# A helical minibinder against cypemycin cysteine dehydrogenase

A phenylalanine juts from a helix of cypemycin cysteine dehydrogenase (decarboxylating), from Mycobacteriales, with a tyrosine and a tryptophan close by. Our 78-residue minibinder lays two helices across this aromatic patch. All structures and binding outcomes here come from computation, not measurement.

Target: MNLVLVVTGAVSSAFMPYWANWLRMQRPDIDTHYLITPSAAKFVSADSIRTVSGGAVDVDAWTGTADPLHVRLGDWMDGMIVYPCTLHYFSRLALGIVDSPSLLAHASTDVPLVVAPGLPPGAFENQPYLTHRETLRRRSDIVVVEPTPARSAASTRSAYGAAPLTDAIERLDAA

Starting binder: SDPYAGLSRAEQIALTEQRLSRTQTAIKLLQERLAIIQRTYAEEGDEDYAAAIETVKEMIAHLRRQEKGYKERLKRLS

Backbone model:
């Protein structure tokens, strides 16, 4: 399975060396191409992900005219995950804004998209998230995977980061 | 599924060495990220950073247990 994994600018993007190692060891059947948004670069480096994954990593931005990234990924991918997904990325997706290579790549294909929001405390219970989630849940090609309080019960409610990547992978497998 | 199923002893050693090396690299990279998050938390006090610090510590601890397991497996296979 060819996976595009979009890493957006929430602090939980710093977890990606853990998850990249996990994917390589537990799901060697998945070929992963990582996209790192400019805002995620403050928490995780492309080089760190390349080192652990041994795979391809690009910036999720329009950086030149050589090879259109969104076309190349759209032709290659079988599915997409946004992990973690910021409220900013989530809102753009819900509104149909396609101003990044990852957003345009998905909009140009039928592949399943799993979105794992990584939001600050309280955002999961307020607008605009609730409205955008309703919009996205009407899409047959999109799955929103939320963290559950039971999984974070030992740590506290302030552990409202994105769901574990394993949950997003399981939903993608089921799509 | 068992990643060791059907492998020769030499292949099991090679797989375990690859997993050990990646685990050690992941630990190092997470330690570097932890230091950055801790500095940012000290400056800004954002509670998301406090939760992330605890999560990264737990991830490192988990990888250290895996590291120990791989080292023990290599001893048995040697």
């Amino acid at each position: 399975m060819n996976l595009v994994l979009v890493v957006t600018g929430a602090v939980s993007s710093a977890f990606m060396p853990y998850w990249a190692n996990w994917l390589r060891m537990q799901r060697p059947d998945i070929d992963t191409h990582y996209l790192i948004t400019p805002s995620a670069a403050k928490f995780v480096s492309a080089d760190s992900i390349r080192t652990v994954s041994g795979g391809a990593v690009d910036v999720d931005a329009w950086t030149g005219t050589a090879d259109p990234l969104h076309v190349r990924l759209g032709d290659w991918m079988d599915g997409m995950i946004v992990y973690p997904c910021t409220l900013h990325y989530f809102s753009r997706l819900a509104l149909g804004i396609v101003d990044s290579p990852s957003l345009l790549a998905h909009a140009s294909t039928d592949v399943p998209l799993v979105v794992a929001p990584g939001l600050p405390p309280g955002a999961f219970e307020n607008q605009p998230y609730l409205t955008h989630r309703e919009t996205l849940r009407r899409r047959s090609d999109i799955v929103v995977v939320e963290p559950t309080p039971a999984r974070s019960a030992a740590s506290t409610r302030s552990a409202y980061g994105a769901a574990p990547l394993t949950d997003a992978i399981e939903r993608l497998d089921a799509a | 599924s068992d990643p060791y199923a059907g492998l020769s002893r030499a292949e099991q050693i090679a797989l375990t060495e690859q997993r050990l090396s990646r685990t050690q690299t992941a630990i190092k990279l997470l330690q570097e990220r932890l230091a950055i998050i801790q500095r940012t938390y000290a400056e800004e006090g954002d509670e998301d950073y406090a939760a992330a610090i605890e999560t990264v510590k737990e991830m490192i601890a988990h990888l250290r247990r895996q590291e120990k397991g791989y080292k023990e497996r290599l001893k048995r296979l040697s």

Each round mutates the current lead, initially the starting binder. Residues belong to the binder unless marked as the target's.

## The aromatic patch and its borders

Q: On the first helix, Ala26 rests against target Asn21, and Ile36 grazes target Lys42. What does A26Y/I36E do?

A: It comes out far behind in the prediction, with no dependable binding pose. Tyrosine may be too bulky for alanine's space, though either mutation could be responsible.

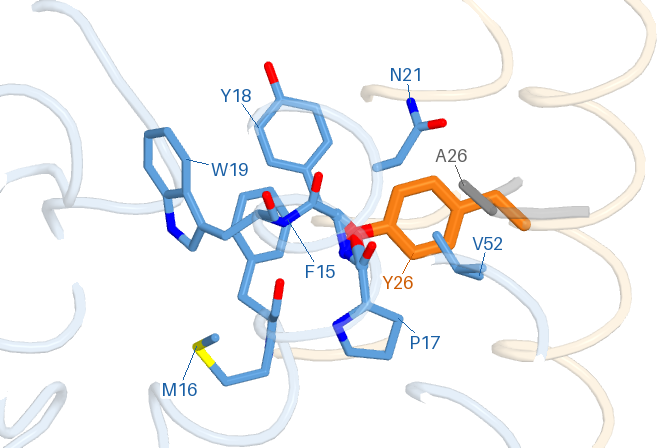
A26Y near target Tyr18 and Asn21, with the old side chain gray, the new one orange and target residues blue. Only one of the repeated predictions is pictured each time, with dashes for its possible hydrogen bonds; only those that persist from model to model count as bonds in the text.

Q: Ile37 touches target Val11, Tyr49 meets target Val11 and Phe43, and Met59 nestles among target Phe15, Tyr18 and Trp19. How does I37W/Y49R/M59L fare?

A: The prediction puts it far behind and cannot place it reliably. Added bulk, charge and branching may together disrupt the hydrophobic fit.

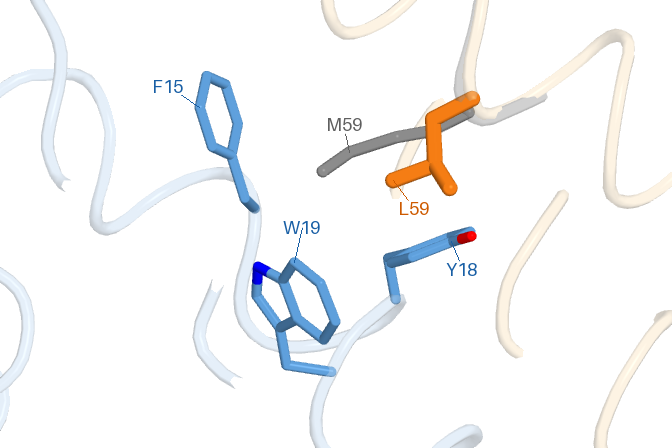
M59L overlaid on the earlier pose, beside target Phe15, Tyr18 and Trp19.

Q: Leu30 lies against target Pro17 and Tyr18, Ile37 touches target Val11, and Gln66 brushes target Met25. What about L30R/I37V/Q66E?

A: It falls far behind, without a convincing pose. Burying arginine's charge against two rings is one plausible cost.

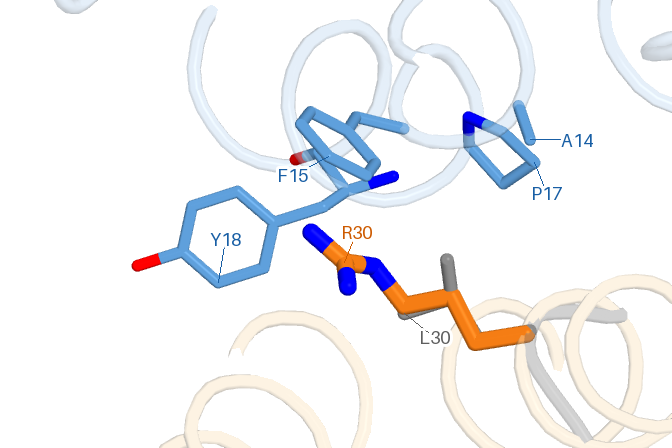
L30R overlaid on the earlier pose, beside target Pro17 and Tyr18.

## The two ends of the interface

Q: Arg19 leans on target Met25 and hydrogen-bonds to its backbone, while Asp48, on the second helix, touches target Pro120. Where does R19Y/D48L land?

A: Far behind in the prediction, its placement uncertain. Tyrosine may be unable to reproduce arginine's hydrogen bond.

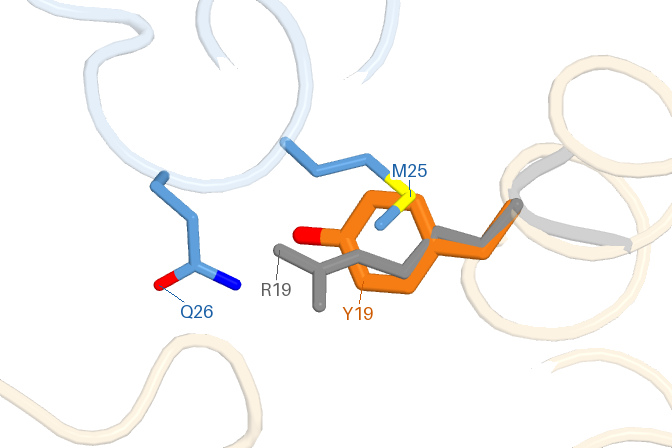
R19Y overlaid on the earlier pose, beside target Met25.

Q: Arg19 holds target Met25, and Arg22 sits against target Arg24, positive beside positive. What follows from R19W/R22F?

A: The variant trails by a wide margin, with no clear pose. Any relief from repulsion seems outweighed, perhaps because rigid rings fit poorly here.

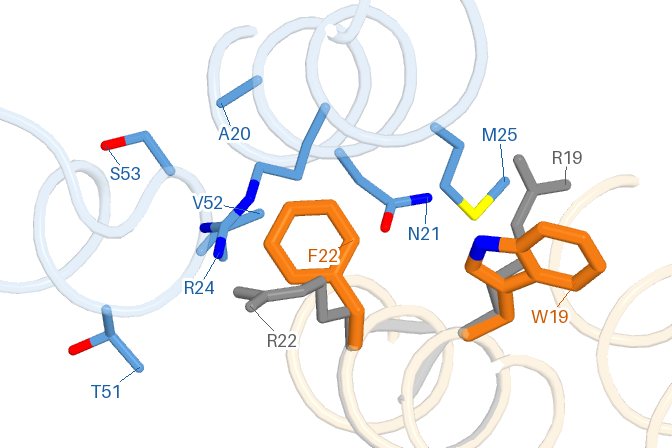
R19W/R22F overlaid on the earlier pose, near target Arg24 and Met25.

Q: Asp48 touches target Pro120, and Val56 meets target Phe15. How does D48T/V56S compare?

A: It comes out far behind and finds no reliable placement. Small, polar serine probably covers the phenyl ring poorly.

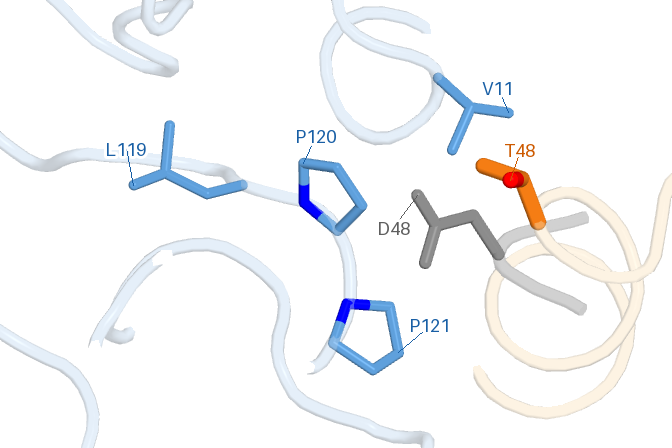
D48T overlaid on the earlier pose, near target Val11 and Pro120.

Q: Suppose only Asp48, beside target Pro120, changes. What does D48E do?

A: It comes out ahead in the prediction and becomes the current lead. Glu48 now rests against target Val11. The charge is unchanged, so the extra methylene's reach is the likely benefit.

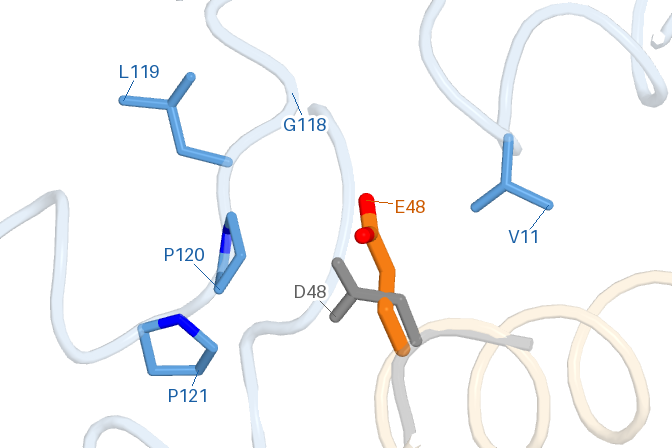
D48E near target Val11 and Pro120.

## Along both helices

Q: Arg22 adjoins target Arg24, Glu47 hydrogen-bonds to target Tyr160, and Thr55 touches target Phe15. What happens with R22F/E47I/T55F?

A: The design drops far behind, its pose unresolved. Isoleucine's side chain cannot hydrogen-bond, and Phe55 may crowd the target's ring.

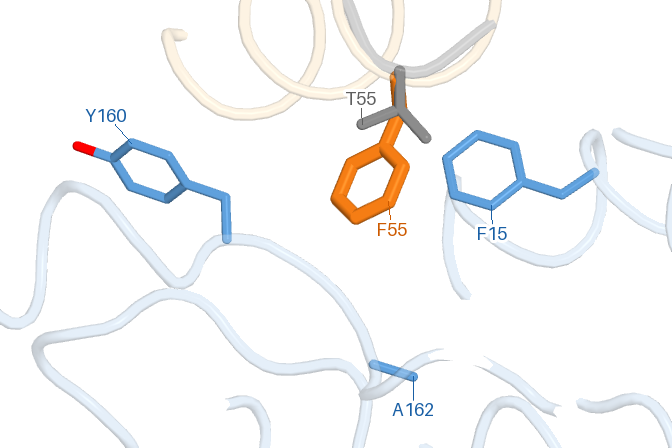
T55F overlaid on the earlier pose, near target Phe15 and Tyr160.

Q: Leu29 contacts target Pro17 and Ser48, and Val56 contacts target Phe15. What if one shrinks and the other grows, in L29A/V56L?

A: The pair moves ahead in the prediction, and both are kept. Ala29 retains target Pro17, while Leu56 covers target Ala14 and Phe15. Thr25 gains target Thr51 and Val52, Arg22 hydrogen-bonds to the latter's backbone, and Ile37 loosens from target Val11. The helices may be settling into a closer fit, though neither mutation can be credited alone.

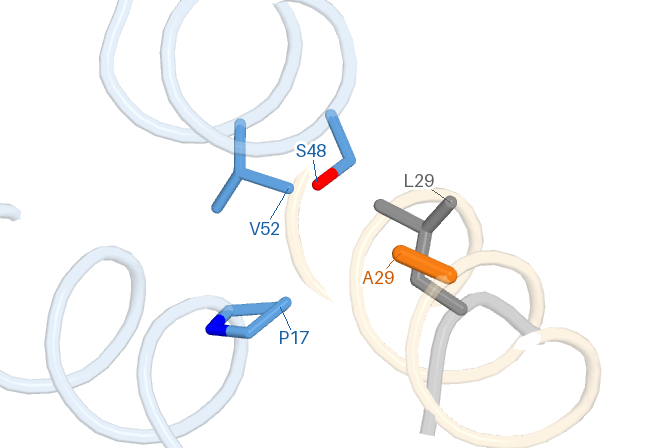
L29A near target Pro17, Ser48 and Val52.

Q: Glu48 touches target Val11, and Leu63 lies against target Tyr18. How does E48P/L63Y do?

A: It lands far behind, lacking a trustworthy pose. Proline could distort the second helix, and tyrosine could crowd its neighbor.

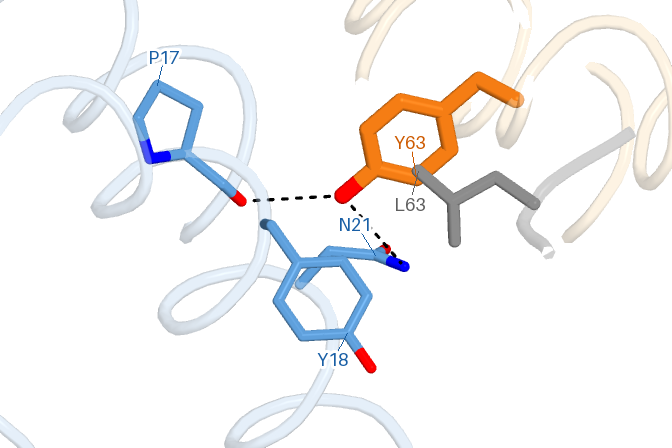
L63Y near target Tyr18 and Asn21.

## The second helix and the target's loop

Q: Arg22 contacts target Asn21, Arg24 and Val52, Tyr49 now just grazes target Phe43, and Ala51 brushes target Arg157. What comes of R22G/Y49I/A51F?

A: It comes out about level, so the current lead stays. Phe51 reaches target Val11, Phe15, Tyr160 and Gly161, but Gly22 only skims target Asn21 and Ile49 has no lasting partner. Gains and losses may cancel.

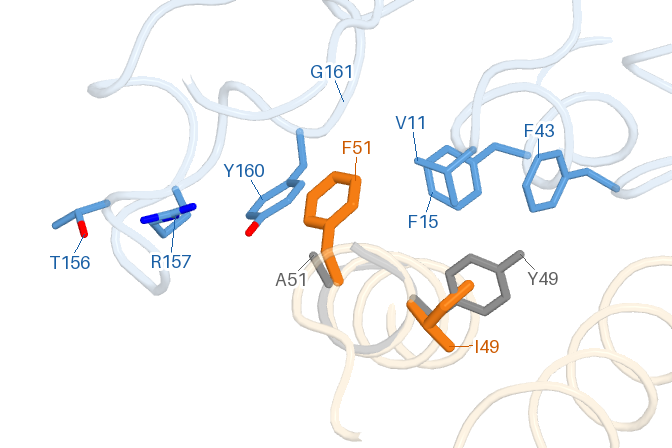
Y49I/A51F near target Phe15, Phe43 and Tyr160.

Q: With Glu48 still against target Val11, what does E48P do alone?

A: The prediction leaves it far behind. Pro48 touches target Tyr160 instead. Proline alone is enough for a large loss, perhaps through its short reach or constrained backbone.

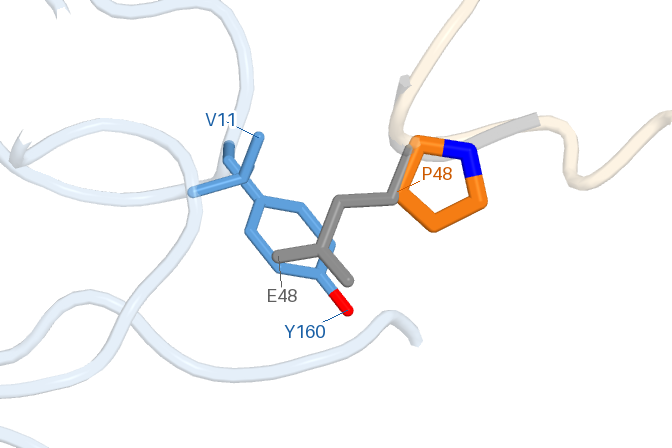
E48P near target Val11 and Tyr160.

Q: Return to Tyr49 and Ala51, lightly touching target Phe43 and Arg157 respectively. What about Y49I/A51D?

A: It roughly ties and is not kept. Ile49 meets target Val11, while Asp51 hydrogen-bonds to target Ser158 and the backbone of target Ala159 and Tyr160. Those bonds may merely repay the cost of stripping water from aspartate.

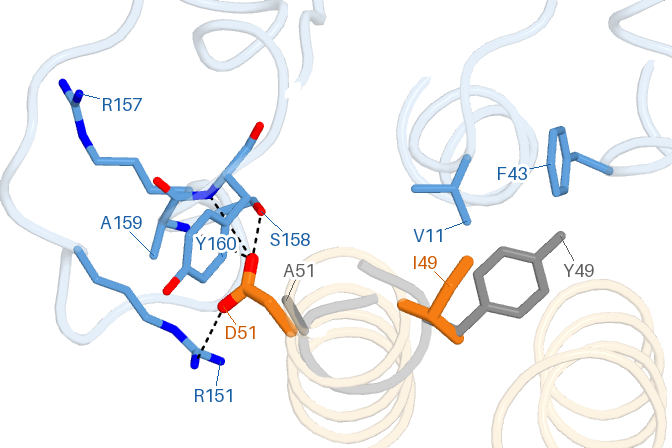
Y49I/A51D near target Val11, Ser158, Ala159 and Tyr160.

## The center and the polar rim

Q: Leu30 sits among target Phe15, Pro17 and Tyr18, Arg33 skims target Ala14 and Lys42 through Val44, and Glu48 touches target Val11. Where does L30Y/R33M/E48F fall?

A: Far behind, with no settled pose. Tyrosine may overfill leucine's niche, although the three effects cannot be separated.

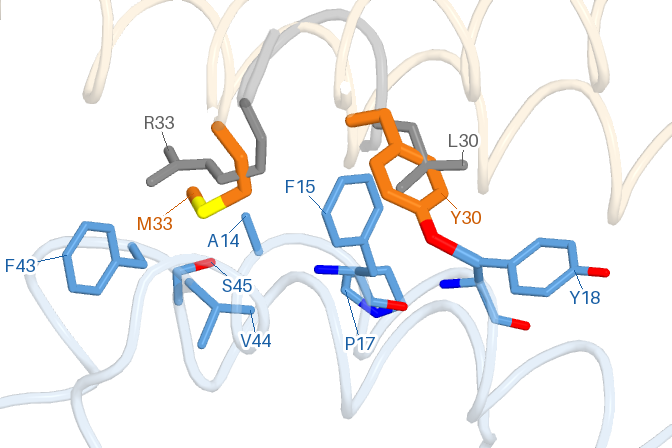
L30Y/R33M near target Pro17, Tyr18 and Phe43.

Q: Arg19 hydrogen-bonds to target Met25, His62 does so to target Tyr18, and Glu58 forms a salt bridge with target Arg157. How does R19V/E58Y/H62W fare?

A: It comes out far behind in the prediction and cannot be placed with confidence. Disturbing these polar links together is the likely cost.

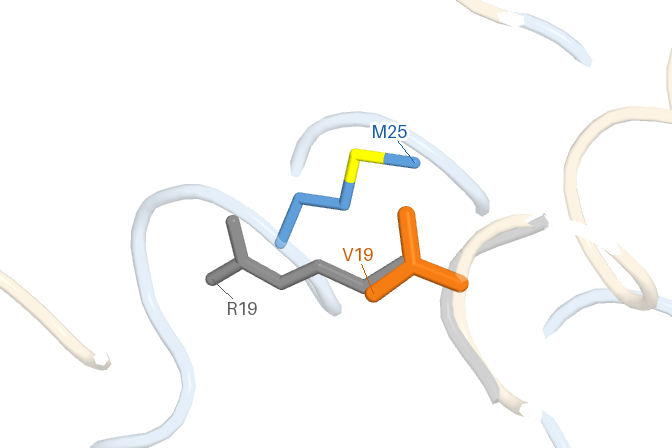
R19V overlaid on the earlier pose, beside target Met25.

Q: Arg33 skims the surface around target Phe43, Ile36 has no steady partner, and Ile37 grazes target Val11 and Ala14. What does R33E/I36N/I37M do?

A: It pulls ahead in the prediction and becomes the current lead. Glu33 rests on target Val44 and hydrogen-bonds to target Ser48 and the backbone of target Ser45. Met37 reaches target Val11, while Asn36 stays unengaged. Tyr49 gains a hydrogen bond to target Lys42, though Arg22 loses its bond to target Val52 and Ala29 leaves target Pro17. An acceptor probably suits the serines, and flexible methionine may also contribute.

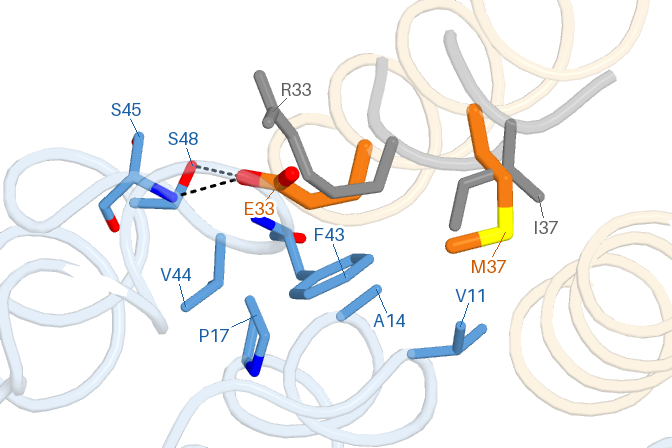
R33E/I37M near target Val11, Val44, Ser45 and Ser48.

Q: Glu44 brushes target Lys42, Glu47 now has no lasting contact, and Glu48 touches target Val11. What follows from E44D/E47A/E48Q?

A: The result is about level, and the current lead stands. Asp44 and Ala47 make no steady contacts, and Gln48 shifts to target Tyr160. Length and flexibility at binder position 48 may therefore matter more than charge or a particular partner.

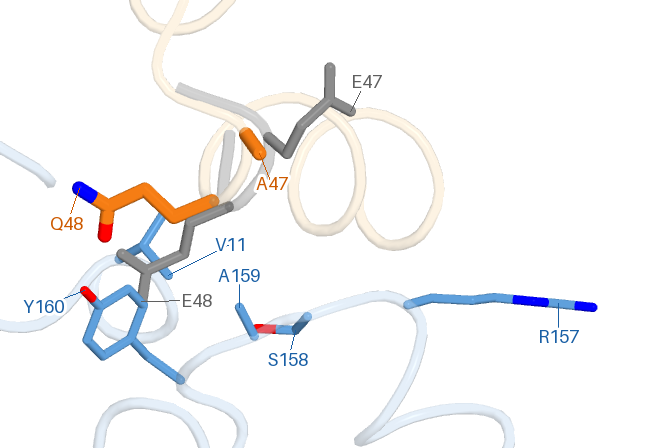
E47A/E48Q near target Val11 and Tyr160.

## The whole interface

The best design carries L29A/R33E/I36N/I37M/D48E/V56L. It comes out far ahead of the start in the prediction, with a confidently modelled interface.

Final binder: SDPYAGLSRAEQIALTEQRLSRTQTAIKALQEELANMQRTYAEEGDEEYAAAIETLKEMIAHLRRQEKGYKERLKRLS

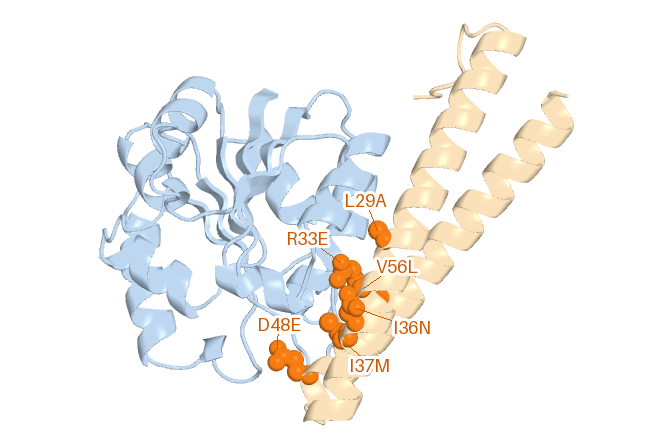
The final complex, with the target pale blue, the binder pale orange and side chains that differ from the start as orange spheres.

The predictions favor aliphatic side chains around target Phe15 and Tyr18: Leu30, Leu56, Met59 and Leu63, flanked by small Ala26, Ala29, Ala52 and Thr55. Beside target Val11, they favor long, flexible Met37 and Glu48. At the rim, they favor hydrogen bonds from Glu33 to target Ser45 and Ser48, Tyr49 to target Lys42, and His62 to target Tyr18, with Arg19 kept against target Met25.

The clearest thing to avoid is proline at binder position 48. With less certainty, because these mutations come in combinations, the predictions also disfavor aromatic rings at binder positions 19, 26, 30, 55 and 63, and charged or small polar side chains in the hydrophobic center.